Client: The target is the excinuclease UvrABC ATPase subunit from Flavobacterium, possibly one domain of it, and the binder is a 63-residue minibinder.

Target sequence: MVELIDFLQGRRISILTPKLKSFSGDLKKVSQEIEDYGFFKLRINGKMIDVDQINTIKTNSNFVFDIDVVIDRLTLNKDNNIISQFLKSLSIALRHGDGSKIVVFLDFDTKEEFRFQMSEDILKNIQL

Starting binder: SLLFTPEERLTKEERRERYERIMARNPELARELEQLPDEEFDEEGFDSPRWQAWKAEFLRRAA

Backbone model:
């Protein structure tokens, strides 16, 4: 058990949330829905992709996609404005995820990945 | 207090191995995806003007 802010302190992170798992439907339609909200970066099958690149993928009916949405990127520190932005990013991840309440952090410098399910304590702190 | 236990912690090597396993499941799809630009860890891409604009709009919209 660790304090999330202390764990992330000083890291340059990308914040992602799972959106769809094993998706085999209309990729263009899903990407348009994501872009309509203002997101512009996805991770598809582990590959980071701009949403405007989706139309160049030659799809096949047997293709299956794991789609994560990139919510934000920030350098985490204990500045009140940065913490406020971080908590808002978790709230957006909760709203736009697949209901699992999973958030993923990618450390830009170490290339590590951390997967977390948001706890009851975190959920209370991000619900305004 | 934001207490939690990470469900997964992947090293750089473990991330690479997972990515390779995912891509091996469908080599045809992997070839399509690998042709696209990837700026995940590009130093200039981390805090690009587009991300700065997103942060500004994000704070306004989430308020």
């Amino acid at each position: 058990m660790v304090e999330l802010i202390d764990f992330l302190q000083g890291r340059r992170i990308s914040i992602l949330t799972p959106k769809l798992k094993s998706f085999s439907g209309d990729l263009k339609k899903v990407s348009q829905e994501i872009e309509d909200y203002g997101f512009f970066k996805l991770r598809i099958n582990g590959k980071m992709i701009d949403v405007d690149q989706i139309n160049t993928i030659k799809t096949n009916s047997n293709f299956v996609f794991d789609i994560d949405v990139v919510i934000d990127r920030l350098t985490l520190n204990k500045d009140n404005n940065i913490i406020s932005q971080f908590l808002k990013s978790l709230s957006i991840a909760l709203r736009h995820g697949d209901g699992s309440k999973i958030v993923v952090f990618l450390d830009f410098d170490t290339k590590e990945e951390f997967r977390f399910q948001m706890s009851e304590d975190i959920l209370k702190n991000i619900q305004l | 207090s934001l207490l939690f236990t990470p469900e997964e912690r992947l090293t750089k090597e473990e991330r690479r191995e997972r990515y390779e396993r995912i891509m091996a499941r469908n080599p045809e799809l992997a070839r399509e995806l690998e042709q696209l630009p990837d700026e995940e860890f590009d130093e200039e891409g981390f805090d690009s003007p587009r991300w700065q604009a997103w942060k500004a709009e994000f704070l306004r919209r989430a308020a």

All structures and outcomes here are computed, not measured: each change in binding reflects how a structure prediction model rates that variant's interface.

The starting binder is the working design. The first step is E43→Y + R50→I. On the binder's third helix, E43 forms a salt bridge with the target's R12, though the like-charged D109 is close by. On the fourth helix, R50 pairs with the target's D50 and packs against its F40. Gain, loss or no change from E43→Y + R50→I?

Consultant: Loss, and a large one by prediction. Y43 now packs on the target's F108 and hydrogen-bonds to K111 and to the backbone of F108, while I50 has no lasting contact. Two salt bridges disappear together, which probably outweighs what the tyrosine picks up. The starting binder stays the working design.

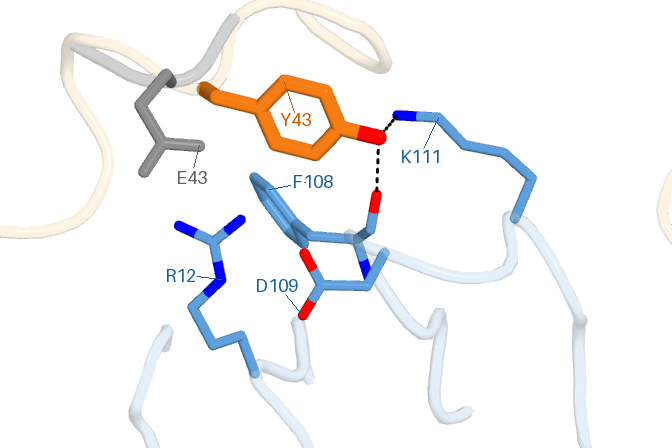
Close-up of E43→Y, with the old side chain in gray, the new one in orange and the target's R12, F108, D109 and K111 in blue. Each close-up shows one of several predicted models, with close polar atoms joined by dashes; the discussion ignores those that don't recur across predictions.

Client: Next is Y19→Q + L29→V. Y19, on the first helix, packs on the target's G46 and K47. L29, on the second, sits against two target aromatics, F63 and F65. Suppose Y19→Q + L29→V were present. Would this binder become a poorer binder of the target?

Consultant: Yes, a plainly poorer one, according to the model. Q19 keeps hold of G46, adding a side-chain hydrogen bond to its backbone, but loses K47. V29 still meets F63 and F65, though valine is smaller than leucine and probably covers those rings less well. The two mutations were not separated, so the blame can't be divided. The working design is unchanged.

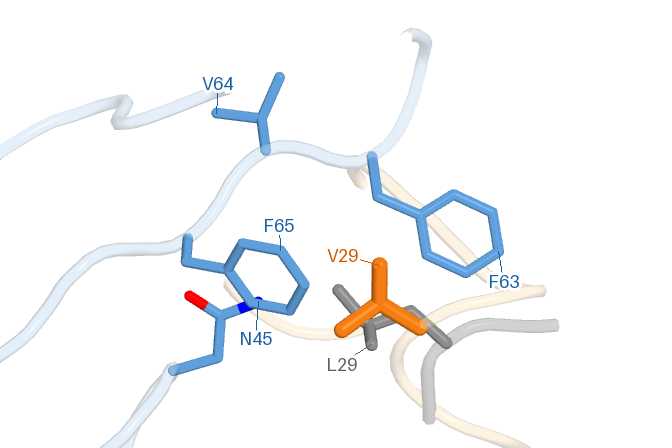
Close-up of L29→V with the target's N45, F63, V64 and F65.

Client: Now a loop: L36→Y + D38→F. The side chain of L36 lies among the target's I49, Q53 and I57, and its backbone hydrogen-bonds to K47. D38 only grazes K47. Could I trouble you to assess whether L36→Y + D38→F turns this binder into a better or a worse binder?

Consultant: A much worse binder, by prediction. The model can't place this variant on the target with any confidence, so there are no new contacts to interpret, and they can't explain the result. The starting binder remains the working design.

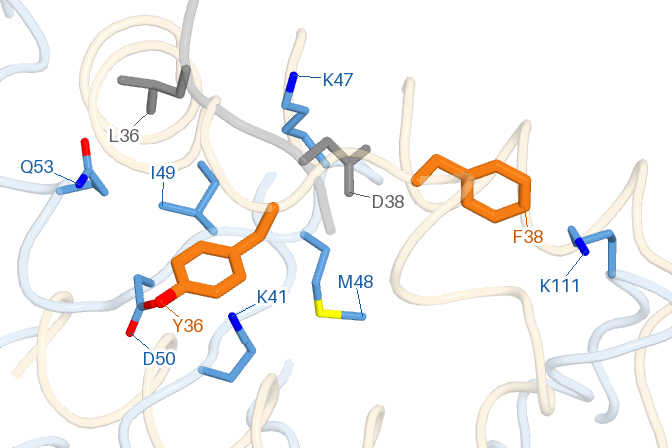
Close-up of L36→Y + D38→F, the variant laid onto the earlier design's pose, with the target's K41, K47, M48, I49, D50, Q53 and K111.

Client: The next step is N26→Q + F46→W. N26 is in the loop before the second helix and packs on the target's F63. F46, on the third helix, is surrounded by the target's R12, I13, R73, L74 and F108. May I ask you to tell me whether the N26→Q + F46→W variant binds the target less or more avidly than the running best?

Consultant: More avidly, the model predicts. Q26 moves to V64, packing on it and hydrogen-bonding to its backbone through the side chain. W46 keeps every neighbor F46 had, and its larger aromatic surface may fill that site better. Which mutation matters more isn't known. Both are carried forward in the new working design.

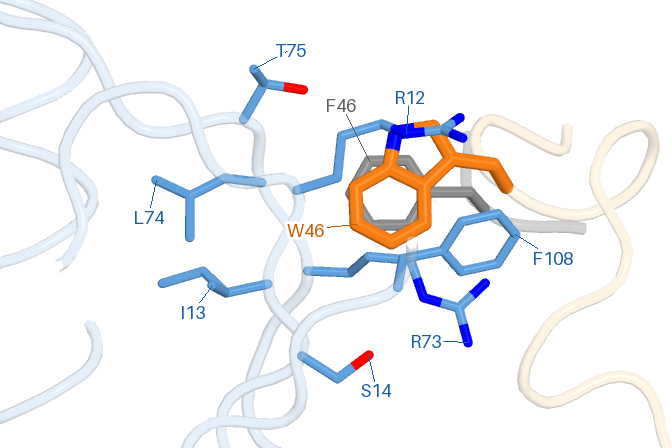
Close-up of F46→W with the target's R12, I13, S14, R73, L74, T75 and F108.

Client: From there, S1→D + R15→W. S1, at the start of the chain, just brushes the target's E3. R15, on the first helix, forms a salt bridge with E113, packs on L106, E112 and E113, and hydrogen-bonds to the backbone of K111, with the like-charged R43 nearby. Does S1→D + R15→W weaken the interaction between the binder and the target?

Consultant: Yes, it weakens the predicted interaction severely. D1 finds no stable partner. W15 packs on E113 and R115, but an uncharged ring can't replace the salt bridge to E113, which is a likely reason for the drop. The pair is set aside.

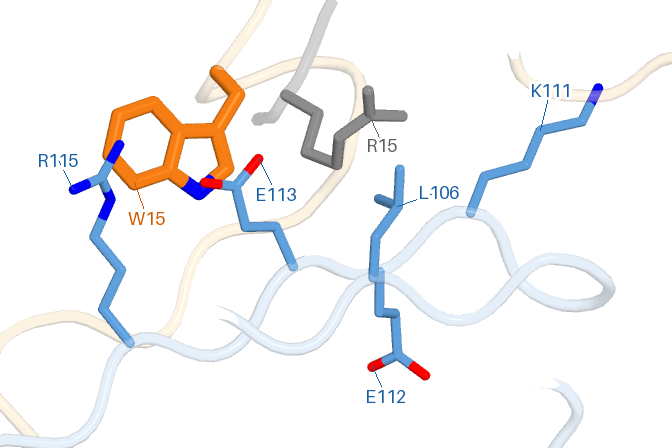
Close-up of R15→W with the target's L106, K111, E112, E113 and R115.

Client: L3→F + E32→M comes next. L3, near the start of the chain, has no steady contact in the working design. E32, on the second helix, packs on the target's K58 and forms a salt bridge with it. Would L3→F + E32→M likely compromise the hold of the binder on the target?

Consultant: Unlikely; the predicted hold stays about the same. F3 does no more than graze M1. M32 gives up the salt bridge but packs on I57, K58 and F63, so greasy contact may make up for the lost charge pair. With no improvement, the working design stays.

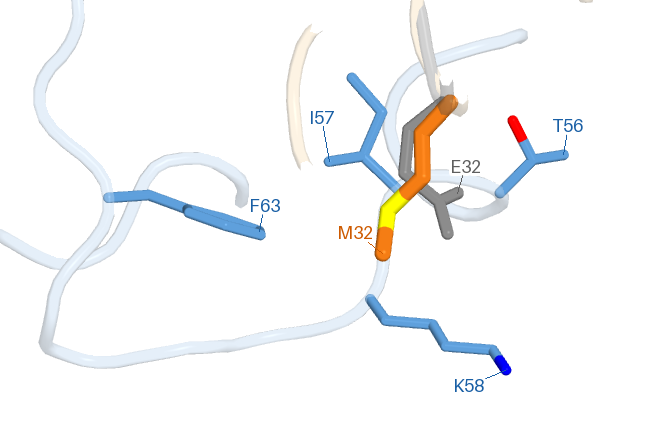
Close-up of E32→M with the target's T56, I57, K58 and F63.

Client: Then Q26→M + E43→R. Q26 packs on the target's V64 and hydrogen-bonds to its backbone, while E43 still pairs with R12, near D109. Gain, loss or no change from Q26→M + E43→R?

Consultant: Loss, again a large one in the model's estimate. It offers no trustworthy placement for this variant, so any explanation is tentative. Arginine at 43 would reverse the charge facing the target's R12, turning attraction into repulsion, and that may be part of it. Q26 and E43 both stay.

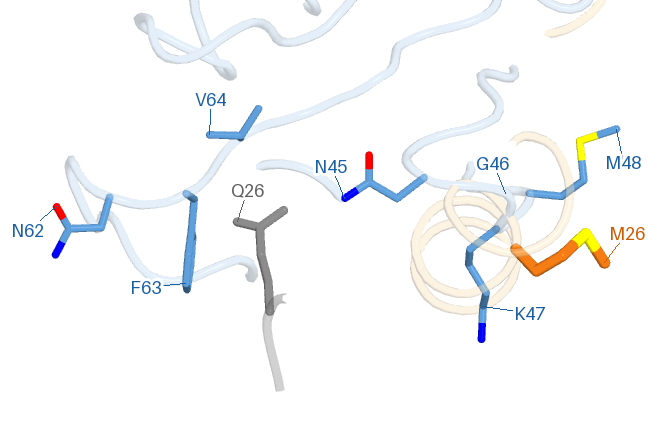
Close-up of Q26→M, the variant laid onto the earlier design's pose, with the target's N45, G46, K47, M48, N62, F63 and V64.

Client: The following step is L33→Y + W46→M. L33, on the second helix, lightly touches the target's I44, N45, K47, I49 and I57. W46 packs on R12, I13, R73, L74 and F108. Suppose L33→Y + W46→M were present. Would this binder become a poorer binder of the target?

Consultant: Yes, a far poorer one, by prediction. Here too the variant has no reliable pose, so its contacts can't be read. Methionine has no aromatic ring, and losing tryptophan's broad surface may well be costly, but L33→Y could share the blame. The working design stands.

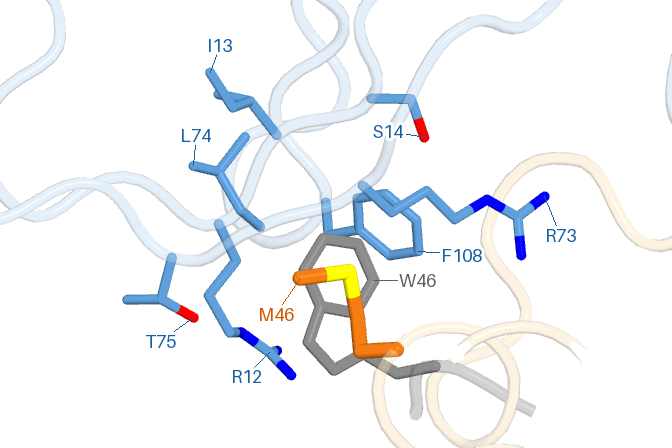
Close-up of W46→M with the target's R12, I13, S14, R73, L74, T75 and F108.

Client: Consider E40→V + A62→Y. E40 is in the loop ahead of the third helix and packs on the target's M48. A62, near the end of the fourth helix, packs on K88, and its backbone hydrogen-bonds to R95. Could I trouble you to assess whether E40→V + A62→Y turns this binder into a better or a worse binder?

Consultant: Neither; it is expected to stay comparable. V40 leaves M48 and just skims F108, while Y62 packs on K88 and I92. E40 had no charged partner on the target, so swapping it for valine may cost little. The pair isn't adopted.

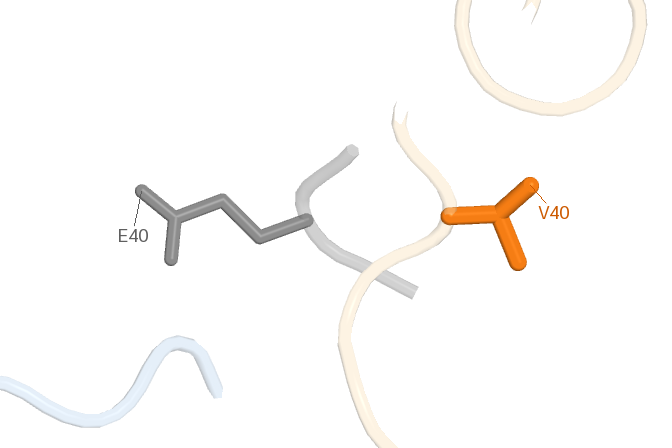
Close-up of E40→V, the old binder laid onto the new pose, with no target residue close enough to be drawn.

Client: Position 62 comes up again in F41→E + A62→L. F41, in the same loop as E40, packs on the target's F108 and K111. A62 is as just described. May I ask you to tell me whether the F41→E + A62→L variant binds the target less or more avidly than the running best?

Consultant: More avidly, by prediction. E41 leaves F108 but still packs on K111, where its negative charge should suit the lysine. L62 still packs on K88. Elsewhere D38 gains a salt bridge with K47, but the previous step showed that too without improving, so it can't be the whole story. Neither mutation was tested alone. Both join N26→Q and F46→W in the working design.

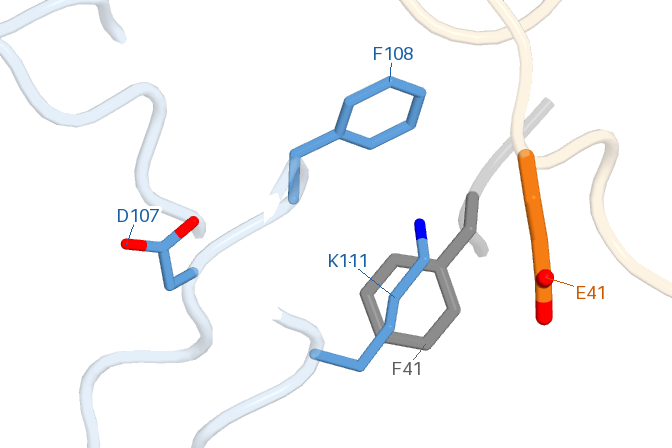
Close-up of F41→E with the target's D107, F108 and K111.

Client: Next to that glutamate, E39→L + E40→W. E39 forms salt bridges with the target's K41 and R73 and packs on K41 and M48. E40 now only skims F108. Does E39→L + E40→W weaken the interaction between the binder and the target?

Consultant: Yes, it weakens the modelled interaction badly. W40 packs on M48, but L39 merely touches K41, and D38 loses its salt bridge with K47. Leucine can't pair with K41 and R73 as glutamate does, which probably accounts for much of the loss. The working design keeps both glutamates.

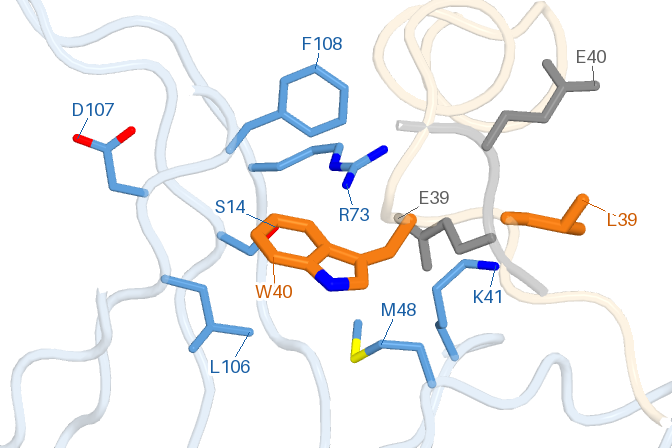
Close-up of E39→L + E40→W with the target's S14, K41, M48, R73, L106, D107 and F108.

Client: Turning to the binder's strand, T5→N + T11→V. T5 joins the target's Q117 by a backbone-to-backbone hydrogen bond. T11, in the loop just after the strand, lightly touches E112. Would T5→N + T11→V likely compromise the hold of the binder on the target?

Consultant: Yes, likely compromising it heavily, on the model's estimate. N5 only brushes F116, and the backbone bond to Q117 is gone. V11 stays near K111 and E112 with equally light contact. The broken strand pairing is the likelier cause, though the mutations came together. Neither is kept.

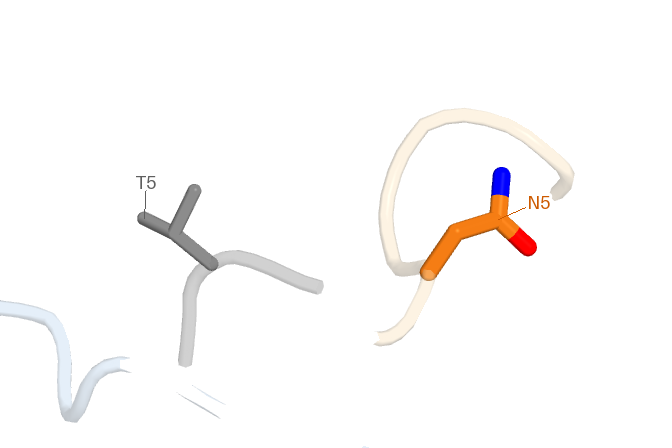
Close-up of T5→N, the old binder laid onto the new pose, with no target residue close enough to be drawn.

Client: Still on the strand, L10→Y + E32→S. L10 shares a backbone-to-backbone hydrogen bond with the target's E113 and packs on it. E32 now packs on K58 and hydrogen-bonds to its backbone. Gain, loss or no change from L10→Y + E32→S?

Consultant: No change to speak of, by prediction. Y10 keeps the backbone bond and packs on both E113 and R115. S32 keeps a side-chain hydrogen bond to K58's backbone but no longer packs there. With the main polar links preserved, an even result is reasonable. The working design remains.

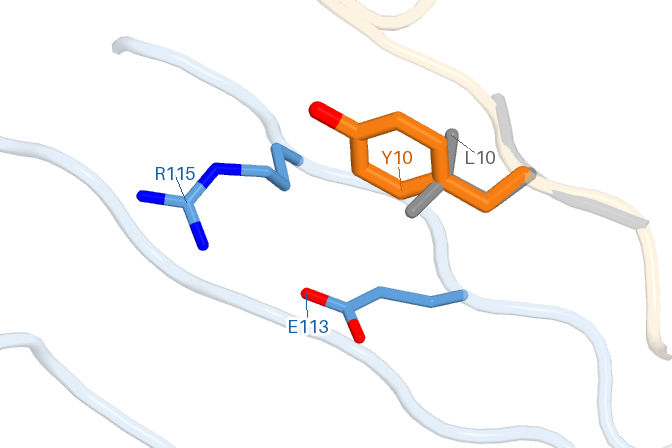
Close-up of L10→Y with the target's E113 and R115.

Client: Y19 returns in Y19→W + L59→K. Y19 packs on the target's G46 and K47, and L59, on the fourth helix, packs on Q85. Suppose Y19→W + L59→K were present. Would this binder become a poorer binder of the target?

Consultant: Yes, much poorer, the model suggests. W19 keeps G46 and K47 and adds N45, so its own contacts don't account for the drop. K59 has no lasting contact; trading a greasy side chain for a charged one may hurt there, but that is uncertain. The pair is dropped.

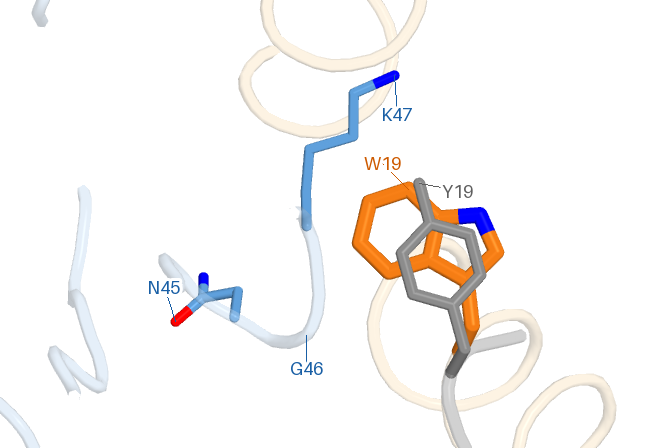
Close-up of Y19→W with the target's N45, G46 and K47.

Client: Now R50→Q + L62→Q. R50 packs on the target's F40 and forms salt bridges with D50 and D52, and L62 packs on K88. Could I trouble you to assess whether R50→Q + L62→Q turns this binder into a better or a worse binder?

Consultant: A worse binder, plainly so by prediction. Q50 still packs on F40 and hydrogen-bonds to D50, but it has no charge to offer the two aspartates, a probable reason for the loss. Q62 still packs on K88. The working design keeps R50 and L62.

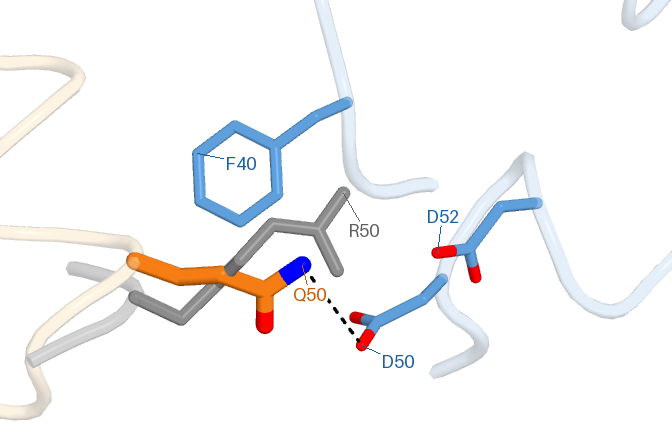
Close-up of R50→Q with the target's F40, D50 and D52.

Client: Another pair includes position 62: K12→V + L62→R. K12, at the start of the first helix, packs on the target's K111, and L62 on K88. May I ask you to tell me whether the K12→V + L62→R variant binds the target less or more avidly than the running best?

Consultant: Equally avidly, as far as the model can tell. V12 still packs on K111, and R62 shifts from K88 to I92. K12 shares its charge with K111, so losing that charge should cost little. Nothing is carried forward.

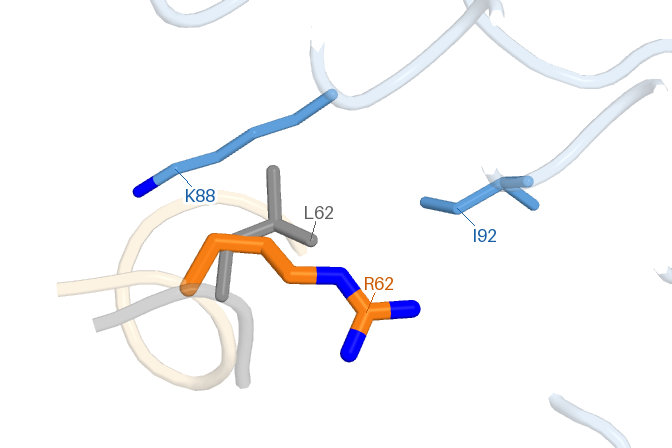
Close-up of L62→R with the target's K88 and I92.

Client: Then E8→Q + E34→R. E8, on the strand, packs on the target's R115 and shares a backbone-to-backbone hydrogen bond with it. E34, on the second helix, scarcely meets K47. Does E8→Q + E34→R weaken the interaction between the binder and the target?

Consultant: No, the predicted interaction is essentially unaffected. Q8 keeps both the packing and the backbone bond, and R34 is as peripheral as E34 was. The hold at position 8 probably rests more on the backbone than on the side chain's charge. The working design is unchanged.

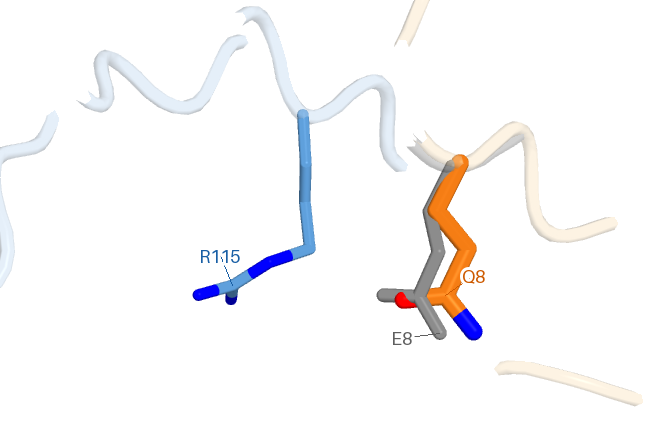
Close-up of E8→Q with the target's R115.

Client: Back to two earlier positions with Q26→R + L36→F. Q26 packs on the target's V64 and hydrogen-bonds to its backbone. L36 packs on I49 and I57 and hydrogen-bonds to K47 through its own backbone. Would Q26→R + L36→F likely compromise the hold of the binder on the target?

Consultant: Yes, likely compromising it, by a plain margin in the prediction. R26 hardly meets V64. F36 packs more widely, on K47, I49, Q53 and I57, but its backbone bond to K47 is lost. Hydrogen bonds vanish at both sites, which may outweigh the extra packing. Q26 and L36 stay.

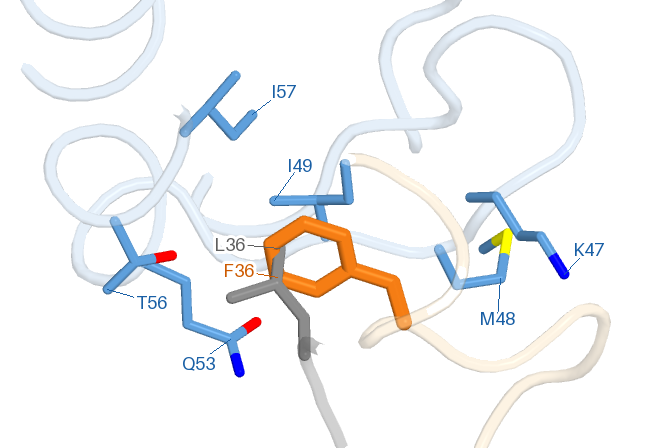
Close-up of L36→F with the target's K47, M48, I49, Q53, T56 and I57.

Client: Last, E32→Q + L36→I. E32 packs on the target's K58 and hydrogen-bonds to its backbone, and L36 is as just described. Gain, loss or no change from E32→Q + L36→I?

Consultant: Loss, a plain one by prediction. Yet Q32 keeps both of E32's contacts, and I36 keeps the backbone bond and the packing while adding Q53. The local contacts don't explain the result. Other replacements at 32 came through without a predicted loss, so suspicion leans toward the isoleucine, but no more than that.

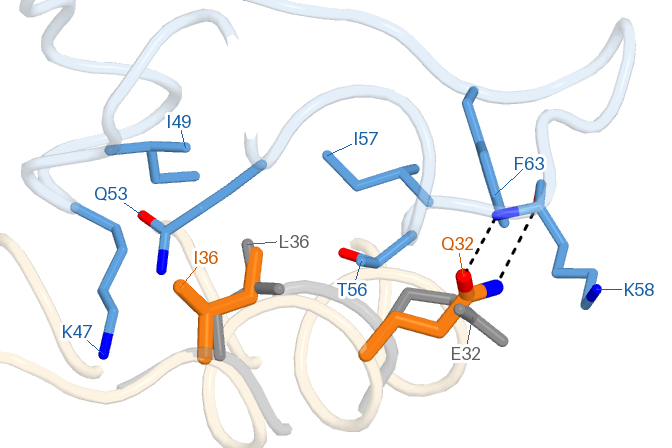
Close-up of L36→I + E32→Q with the target's K47, I49, Q53, T56, I57, K58 and F63.

Client: Where does that leave the best design?

Consultant: The overall best is the working design set by F41→E + A62→L. It differs from the starting binder by N26→Q, F41→E, F46→W and A62→L, and is predicted to bind far better.

Final binder: SLLFTPEERLTKEERRERYERIMARQPELARELEQLPDEEEDEEGWDSPRWQAWKAEFLRRLA

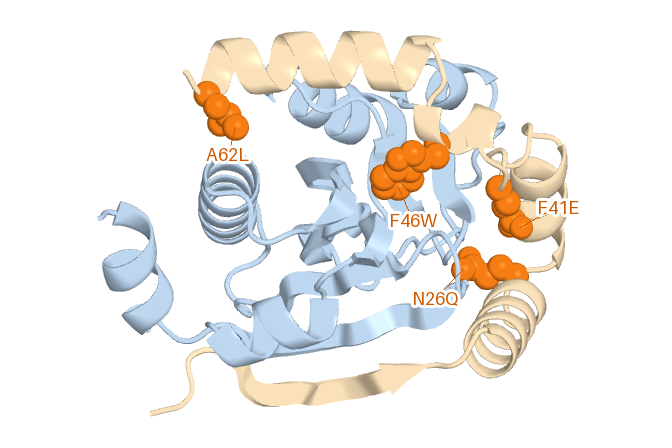
The whole final complex, target in pale blue and binder in pale orange, with the side chains that differ from the start as orange spheres.

Client: What, then, does this target want from a binder?

Consultant: The predictions favor a strand that pairs with the target's edge. Binder residues 5, 7, 8 and 10 bond backbone to backbone with Q117, R115 and E113. Side chains at 8 and 10 can vary while that pairing holds; T5 looks less replaceable, though it was changed only alongside T11.

They also favor charges placed opposite their partners. Acids suit 43, facing R12, and 39, facing K41 and R73. Bases suit 15, facing E113, and 50, facing D50 and D52. Every step that removed one of these charges lost predicted affinity, though always with a second mutation present. E41 beside K111 fits the same pattern.

Position 46 calls for a large aromatic: tryptophan came with a gain, and methionine with a heavy loss. At 36, leucine against I49 and I57 is the safest choice, since tyrosine, phenylalanine and isoleucine all appeared in losing pairs. Leucine at 29, against F63 and F65, and tyrosine at 19 are also best left alone, with less certainty. Glutamine suits 26, where its side chain reaches the backbone of V64.

There is more freedom at 12, 32 and 34. Position 62 also tolerates variety, although leucine is the choice that came with a gain.

What to avoid is trading a paired charge for a greasy or merely polar side chain, reversing the charge near R12, or disturbing the strand pairing. Extra packing didn't reliably compensate: W15, W40 and F36 all made contacts, yet each belonged to a variant predicted to be weaker.